# Fitting a minibinder to a bacterial exonuclease domain

How can a small helical protein hold a surface that is partly greasy and partly polar? This site on a bacterial exonuclease domain-containing protein mixes nonpolar side chains, which can be covered, with hydroxyls, charges and loop backbone, which need partners when they lose water.

Target sequence: MSFDPRRQQVVEQALQWINEKPVFLDTETTGLDKNAEIIEIAVIDQDGSTLFESFVRPYRPIPPDLTAIHQIENSMVKNAPTFPVVWASLRSLILDRKVAVYNAEFDLRMMRQSYEVYKLPWKERLSTFDVMKLYAAYRGQWDQARRAYRFFKLEEAGQSMNIPLPNSHRAADDARLTRALLYKIAGLNY

Starting binder: MTYEELADALEDPDLTPEQRAARLAQYERDNPAFFRWFIEQGGEVHRRFLYERLDAAVRGEAGPAALKALRRMLASLEEIFRLSQ

Predicted complex (target, then binder):
Amino acid sequence: MSFDPRRQQVVEQALQWINEKPVFLDTETTGLDKNAEIIEIAVIDQDGSTLFESFVRPYRPIPPDLTAIHQIENSMVKNAPTFPVVWASLRSLILDRKVAVYNAEFDLRMMRQSYEVYKLPWKERLSTFDVMKLYAAYRGQWDQARRAYRFFKLEEAGQSMNIPLPNSHRAADDARLTRALLYKIAGLNY
Amino acid sequence: MTYEELADALEDPDLTPEQRAARLAQYERDNPAFFRWFIEQGGEVHRRFLYERLDAAVRGEAGPAALKALRRMLASLEEIFRLSQ
Repeated sequence: MSFDPRRQQVVEQALQWINEKPVFLDTETTGLDKNAEIIEIAVIDQDGSTLFESFVRPYRPIPPDLTAIHQIENSMVKNAPTFPVVWASLRSLILDRKVAVYNAEFDLRMMRQSYEVYKLPWKERLSTFDVMKLYAAYRGQWDQARRAYRFFKLEEAGQSMNIPLPNSHRAADDARLTRALLYKIAGLNY
Repeated sequence: MTYEELADALEDPDLTPEQRAARLAQYERDNPAFFRWFIEQGGEVHRRFLYERLDAAVRGEAGPAALKALRRMLASLEEIFRLSQ
């Protein structure tokens, strides 16, 4: 692999993030828009172990076309708690940690939307590392239309880095893939 | 009885499961509005989610990390309740 000062800066950033001992968070949602809600959430510790994993019962039923993508049916979440209750059991595990996420803005928005649909104020301030932006800079492919480095789907990033972990659209698997990607960018074993 | 007093009892190694169960029962009696609200939000699902954790603690089957998490969960749930009133 050719030496590239820009890529080396990204590698050093990845090492710094790892040294801060982050957790890795992923969600699955009912969609992408302002009405979307979390239906699964997982948090993986820096050592790859599961700190938290739960289905979430959405306020609105899951649309059938989304079930085909993530394989999460309404029957799987009907016996799950609502997001405010899931958050109550989760928050103490992550509020004092850096939280690495693949596309952090999306998951933070989903957490806020899933809380506020119950007319509760979302006042949490998570300290996040966005692995999608880090990987985009690692690849360094400028996208003129967006005036930013090209973003890659998590599956594409994992495949390009020869990471054999599944991208199953289940939250714990995807959080583990995000963790592996961060470590691989840093040149470390995961 | 406050959630802190309940959590102290669940964490007390000198109490028996029967004594912890009695403390949980007292907490339930002292906080009827919280429990009504909690059930209204998610019915039996919410009850099961909370009580699988509480009952494990009553039976002495929860380790120190789980007991600490349960205390924080109770604090968070009561705060959510207060904000929803």

All structures here, and every gain, loss or tie, come from computation rather than experiment. Each design adds mutations to the reference, the best binder so far.

## The target helix and its neighboring loops

Problem: What does M73→F/L77→A do in binder helix 5?

Solution: The design performs on a par with the reference in silico and is set aside. F73 covers target A88 and S89 as methionine does, while A77 loses target V85 and only grazes A88. The pose shifts and binder W37 reaches V85, possibly compensating.

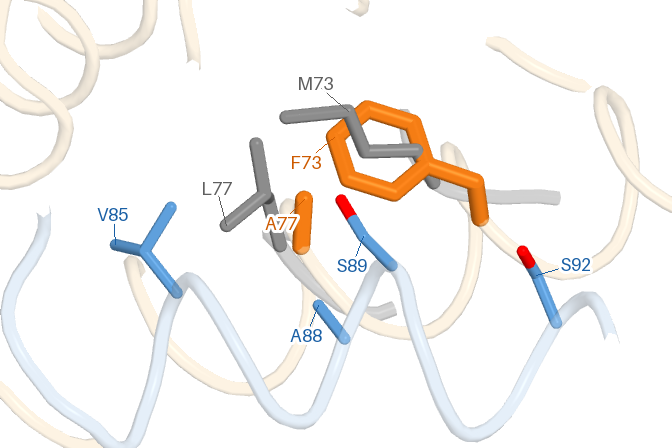
M73→F/L77→A beside target V85, A88, S89 and S92, with old side chains gray, new ones orange and target residues blue. Only one of the repeated predictions is pictured each time, with dashes for its possible hydrogen bonds; the discussion ignores those that don't recur across predictions.

Problem: How does H46→Y/I80→M, in binder helices 4 and 5, fare?

Solution: It underperforms severely in silico, with no reliable pose. In the reference, H46 lies against target P81, T82 and V85 and hydrogen-bonds to T82, while I80 meets target P84 and L120. Tyrosine may be too bulky, but either mutation could be responsible.

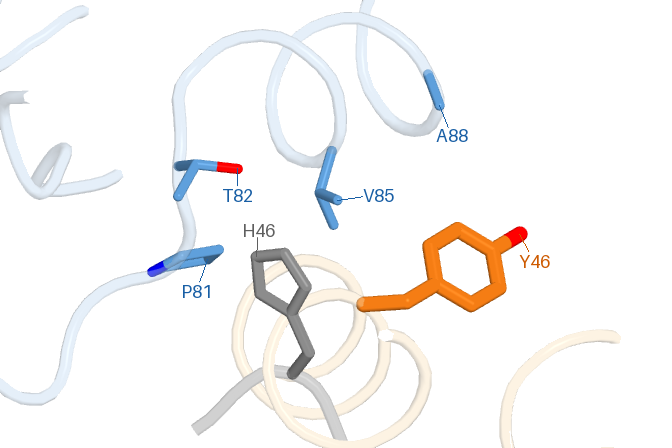
H46→Y overlaid on the reference pose, near target P81, T82, V85 and A88.

Problem: What follows from Q41→T/F49→P in binder helices 3 and 4?

Solution: The pair is predicted to diminish binding sharply, and no dependable complex emerges. Q41 only brushes target R57, T82 and Y118, whereas F49 rests on target P81, V85 and S89. Proline removes that ring and may disrupt the helix, though its effect is not isolated.

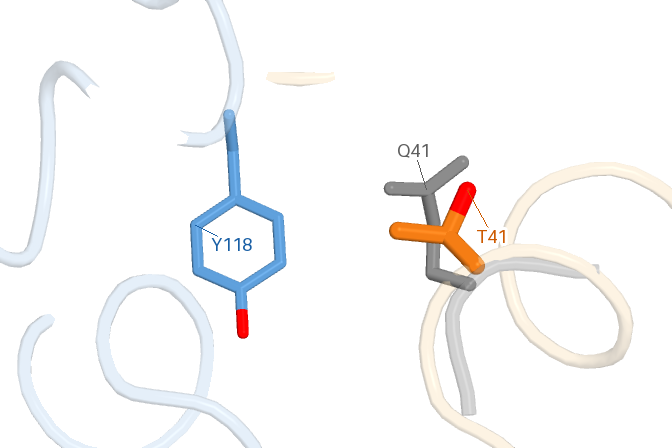
Q41→T overlaid on the reference pose, near target Y118.

Problem: What about G42→A/S76→D in binder helices 3 and 5?

Solution: Predicted binding is essentially unchanged, so the reference stays. D76 keeps serine's contact with target A88 and turns its hydrogen bond to target R91 into a salt bridge. In a shifted pose, A42 grazes target P81 and V85.

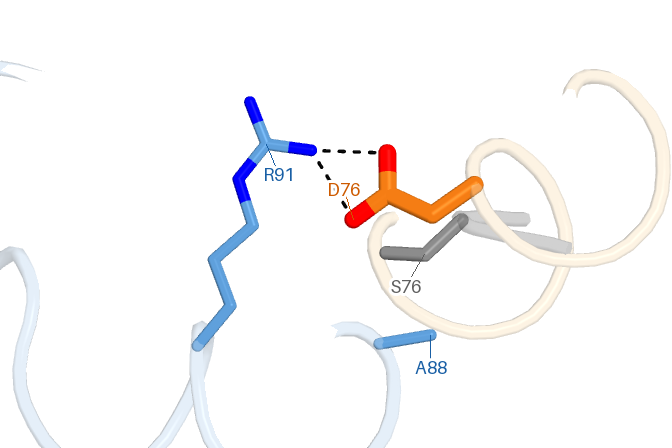
S76→D beside target A88 and R91.

Problem: What does the binder's G42→A do alone?

Solution: It outperforms in silico and becomes the reference. Glycine only skims target R57; alanine lightly touches target N79, A80, P81 and V85. As the pose shifts, binder W37 replaces F38 on V85, binder V45 loses its packing on N79 and A80, and the backbones of binder E40 and Q41 bond to target R57 and T82, respectively.

Alanine may steady helix 3. The comparison also suggests that D76 cancels this benefit despite its salt bridge.

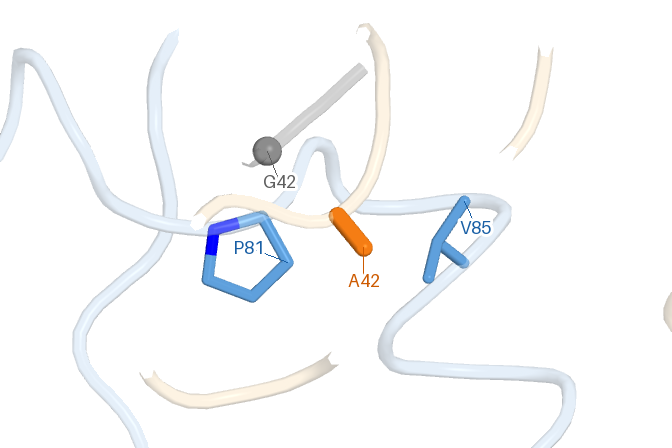
G42→A near target P81 and V85, with the old binder overlaid on the new pose.

## The binder's body and the interface rim

Problem: What is the effect of I39→A in binder helix 3?

Solution: It is predicted to boost binding and is carried forward. Neither side chain touches the target steadily. Binder Q41 loses its packing on target V85, and binder A69 its backbone hydrogen bond to target S92, so the contacts do not explain the gain.

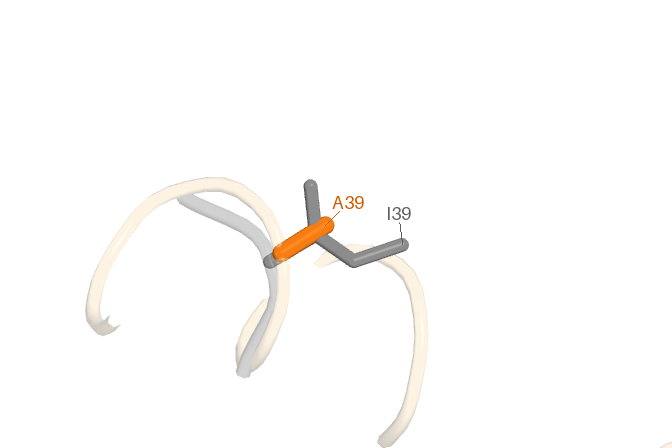
A close-up of the binder's I39→A.

Problem: How does A9→D in binder helix 1 compare?

Solution: It ties in silico and is not adopted. Neither alanine nor aspartate makes lasting target contact, so the new charge has no evident partner there.

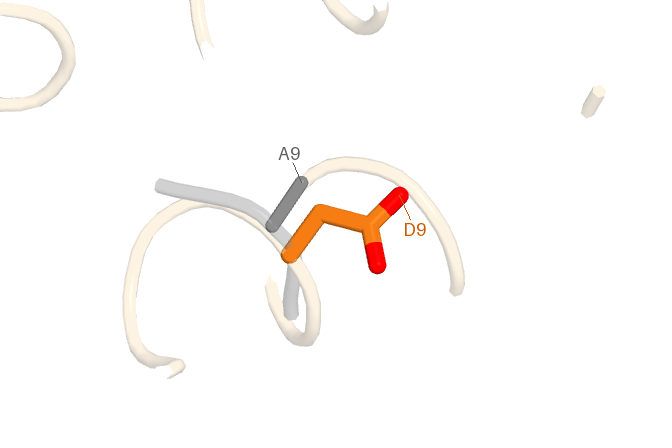
A close-up of the binder's A9→D.

Problem: What comes of Y3→S/I80→V in binder helices 1 and 5?

Solution: This design outperforms in silico, and both mutations enter the reference. Position 3 has no steady target contact before or after. I80 packs against target P84, whereas the smaller V80 lightly touches target P84, A88, Y115 and L120. Valine may fit more easily, but some packing is lost elsewhere, and neither mutation can be credited alone.

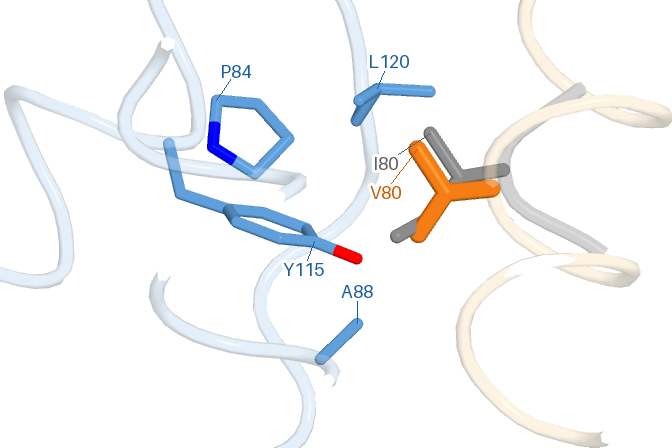
I80→V among target P84, A88, Y115 and L120.

Problem: How does A9→D/V45→T, in binder helices 1 and 4, perform?

Solution: The pair is predicted to boost binding and gives the new reference. D9 still lacks steady contact. V45 has none either, but T45 grazes target N79, A80 and P81, and binder E44 gains a backbone-to-backbone hydrogen bond with N79. Since A9→D alone is neutral in an earlier reference, threonine is the likelier cause: similar to valine in size, its hydroxyl may suit the loop's polar edge.

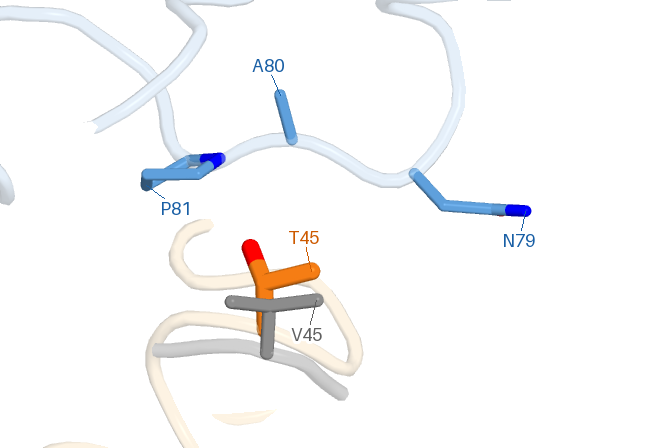
V45→T beside target N79, A80 and P81.

## Helix 5 and the flanking contacts

Problem: What does W37→L/L83→F do in binder helices 3 and 5?

Solution: It underperforms by a wide margin in silico. L37 loses tryptophan's contact with target V85, and F83 packs on target L120 where leucine meets P121. New packing appears around target S89, S92 and L93, but binder E40 and Q41 lose hydrogen bonds to target R57, and Q41 also to T82.

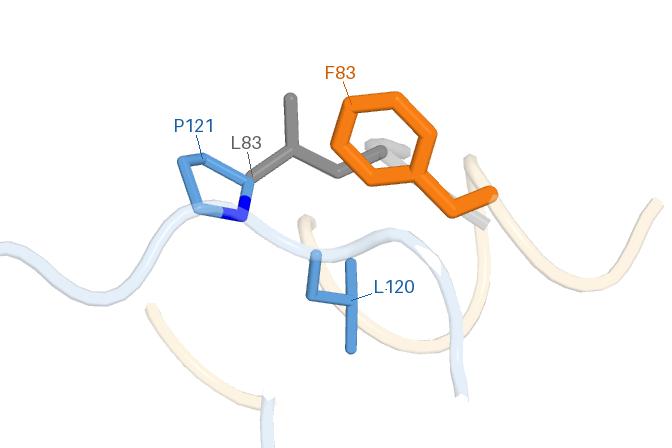
L83→F beside target L120 and P121.

Problem: What is the result of S76→Q/L77→E in binder helix 5?

Solution: Predicted binding is greatly diminished, with no trustworthy pose. In the reference, both positions contact target A88, and L77 also covers V85. A charge against these nonpolar residues is plausibly costly, although the longer Q76 may contribute.

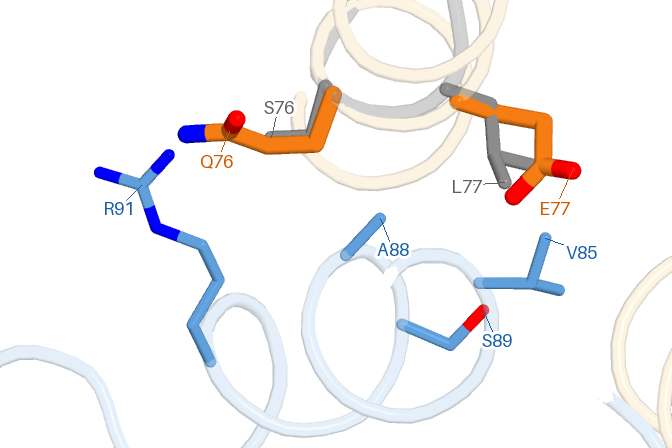
S76→Q/L77→E overlaid on the reference pose, near target V85, A88, S89 and R91.

Problem: How does the binder's L83→F fare alone?

Solution: It underperforms heavily in silico. Contact again moves from target P121 to L120. Binder K68 gains a salt bridge with target D96, but binder E44 loses its backbone bond to target N79. The rigid ring may unsettle the fit. This mutation could account for the drop with W37→L/L83→F, leaving tryptophan's importance unresolved.

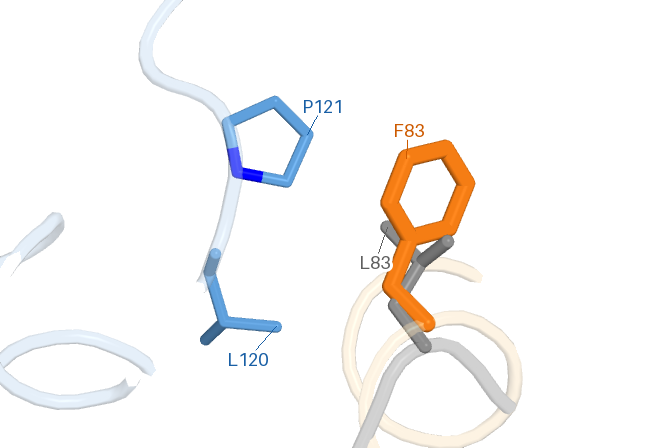
L83→F alone, beside target L120 and P121.

Problem: What happens with M73→Q/S76→N in binder helix 5?

Solution: The pair is predicted to diminish binding substantially. Q73 keeps contact with target S89 and hydrogen-bonds to it, but loses methionine's packing on L93. N76 stays on target A88, adding hydrogen bonds to its backbone and to S92. Binder H46 and F49 both leave target F52. The new bonds, which compete with water, apparently cannot repay the lost nonpolar packing.

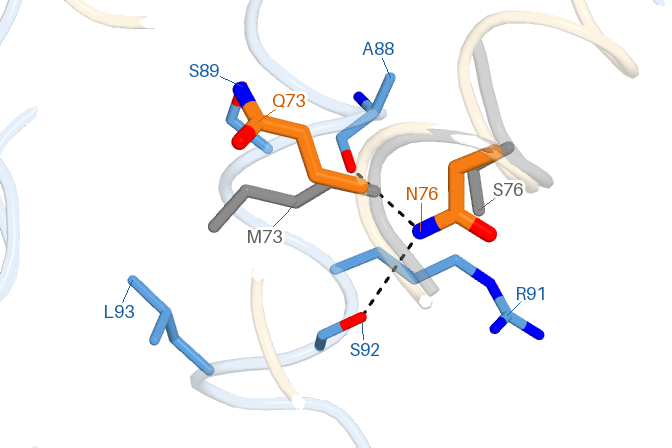
M73→Q/S76→N near target A88, S89, R91, S92 and L93.

Problem: What does E40→D/R72→L change in binder helices 3 and 5?

Solution: The outcome is neutral in silico, and the reference stands. The shorter D40 loses glutamate's salt bridge to target R57 but keeps the backbone hydrogen bond. L72 packs on target S92, as arginine does. Neither original side chain seems essential, unless the effects offset.

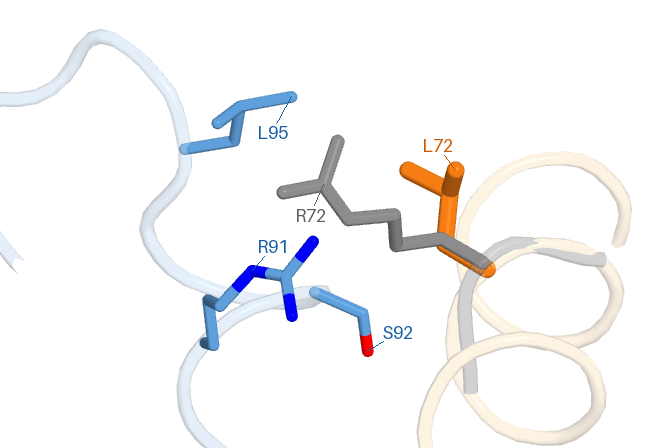
R72→L near target R91, S92 and L95.

Problem: What is the effect of F49→Q in binder helix 4?

Solution: It underperforms badly in silico. F49 packs against target F52, while glutamine finds no steady contact, and binder E44 loses its backbone bond to target N79. The aromatic ring probably helps seat helix 4, consistent with the result for the pair containing F49→P.

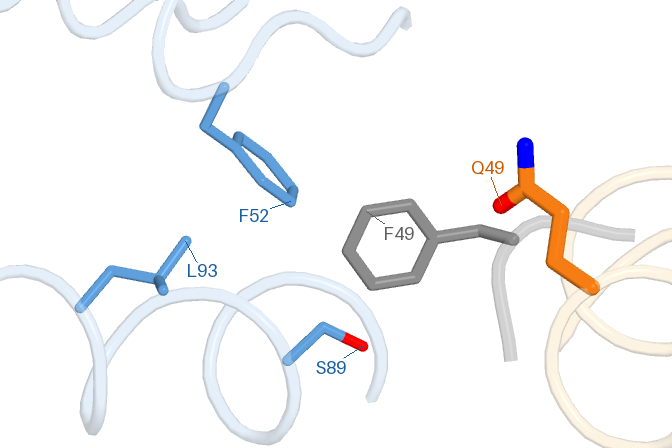
F49→Q near target F52, S89 and L93.

## The whole interface

The best design carries Y3→S/A9→D/I39→A/G42→A/V45→T/I80→V. It far outperforms the starting binder in silico, and its interface is predicted with confidence.

Final binder: MTSEELADDLEDPDLTPEQRAARLAQYERDNPAFFRWFAEQAGETHRRFLYERLDAAVRGEAGPAALKALRRMLASLEEVFRLSQ

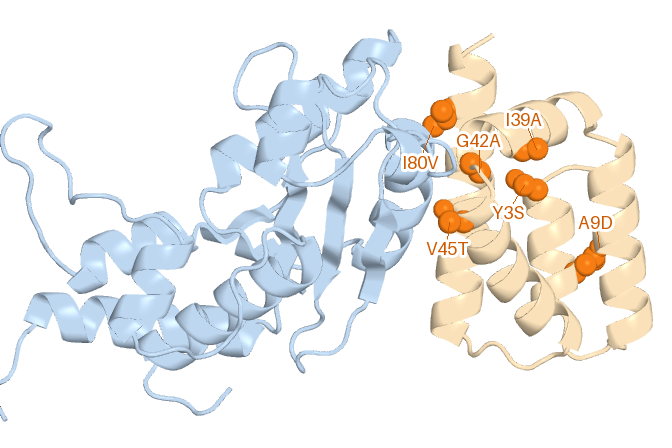
The final complex, with the target pale blue, the binder pale orange and side chains that differ from the start as orange spheres.

The predictions favor nonpolar cover for the target's greasy residues: binder F49 on target F52, W37 and L77 on V85, M73 on L93, and L83 on P121. Binder H46 both packs on target F52, P81 and V85 and hydrogen-bonds to S89.

Along the loops, they favor backbone hydrogen bonds, from binder E40 and Q41 to target R57, Q41 to T82, and E44 to N79, with small A42 and T45 nearby. Compact S76 and V80 appear to suit the surface around target A88, while binder position 72 accepts arginine or leucine in the designs tried.

The clearest mutations to avoid are F49→Q and L83→F. Evidence from pairs also argues against proline at binder position 49, tyrosine at 46 and polar replacements at 73 or 77. In these predictions, an added salt bridge or side-chain hydrogen bond is no guarantee of a better design.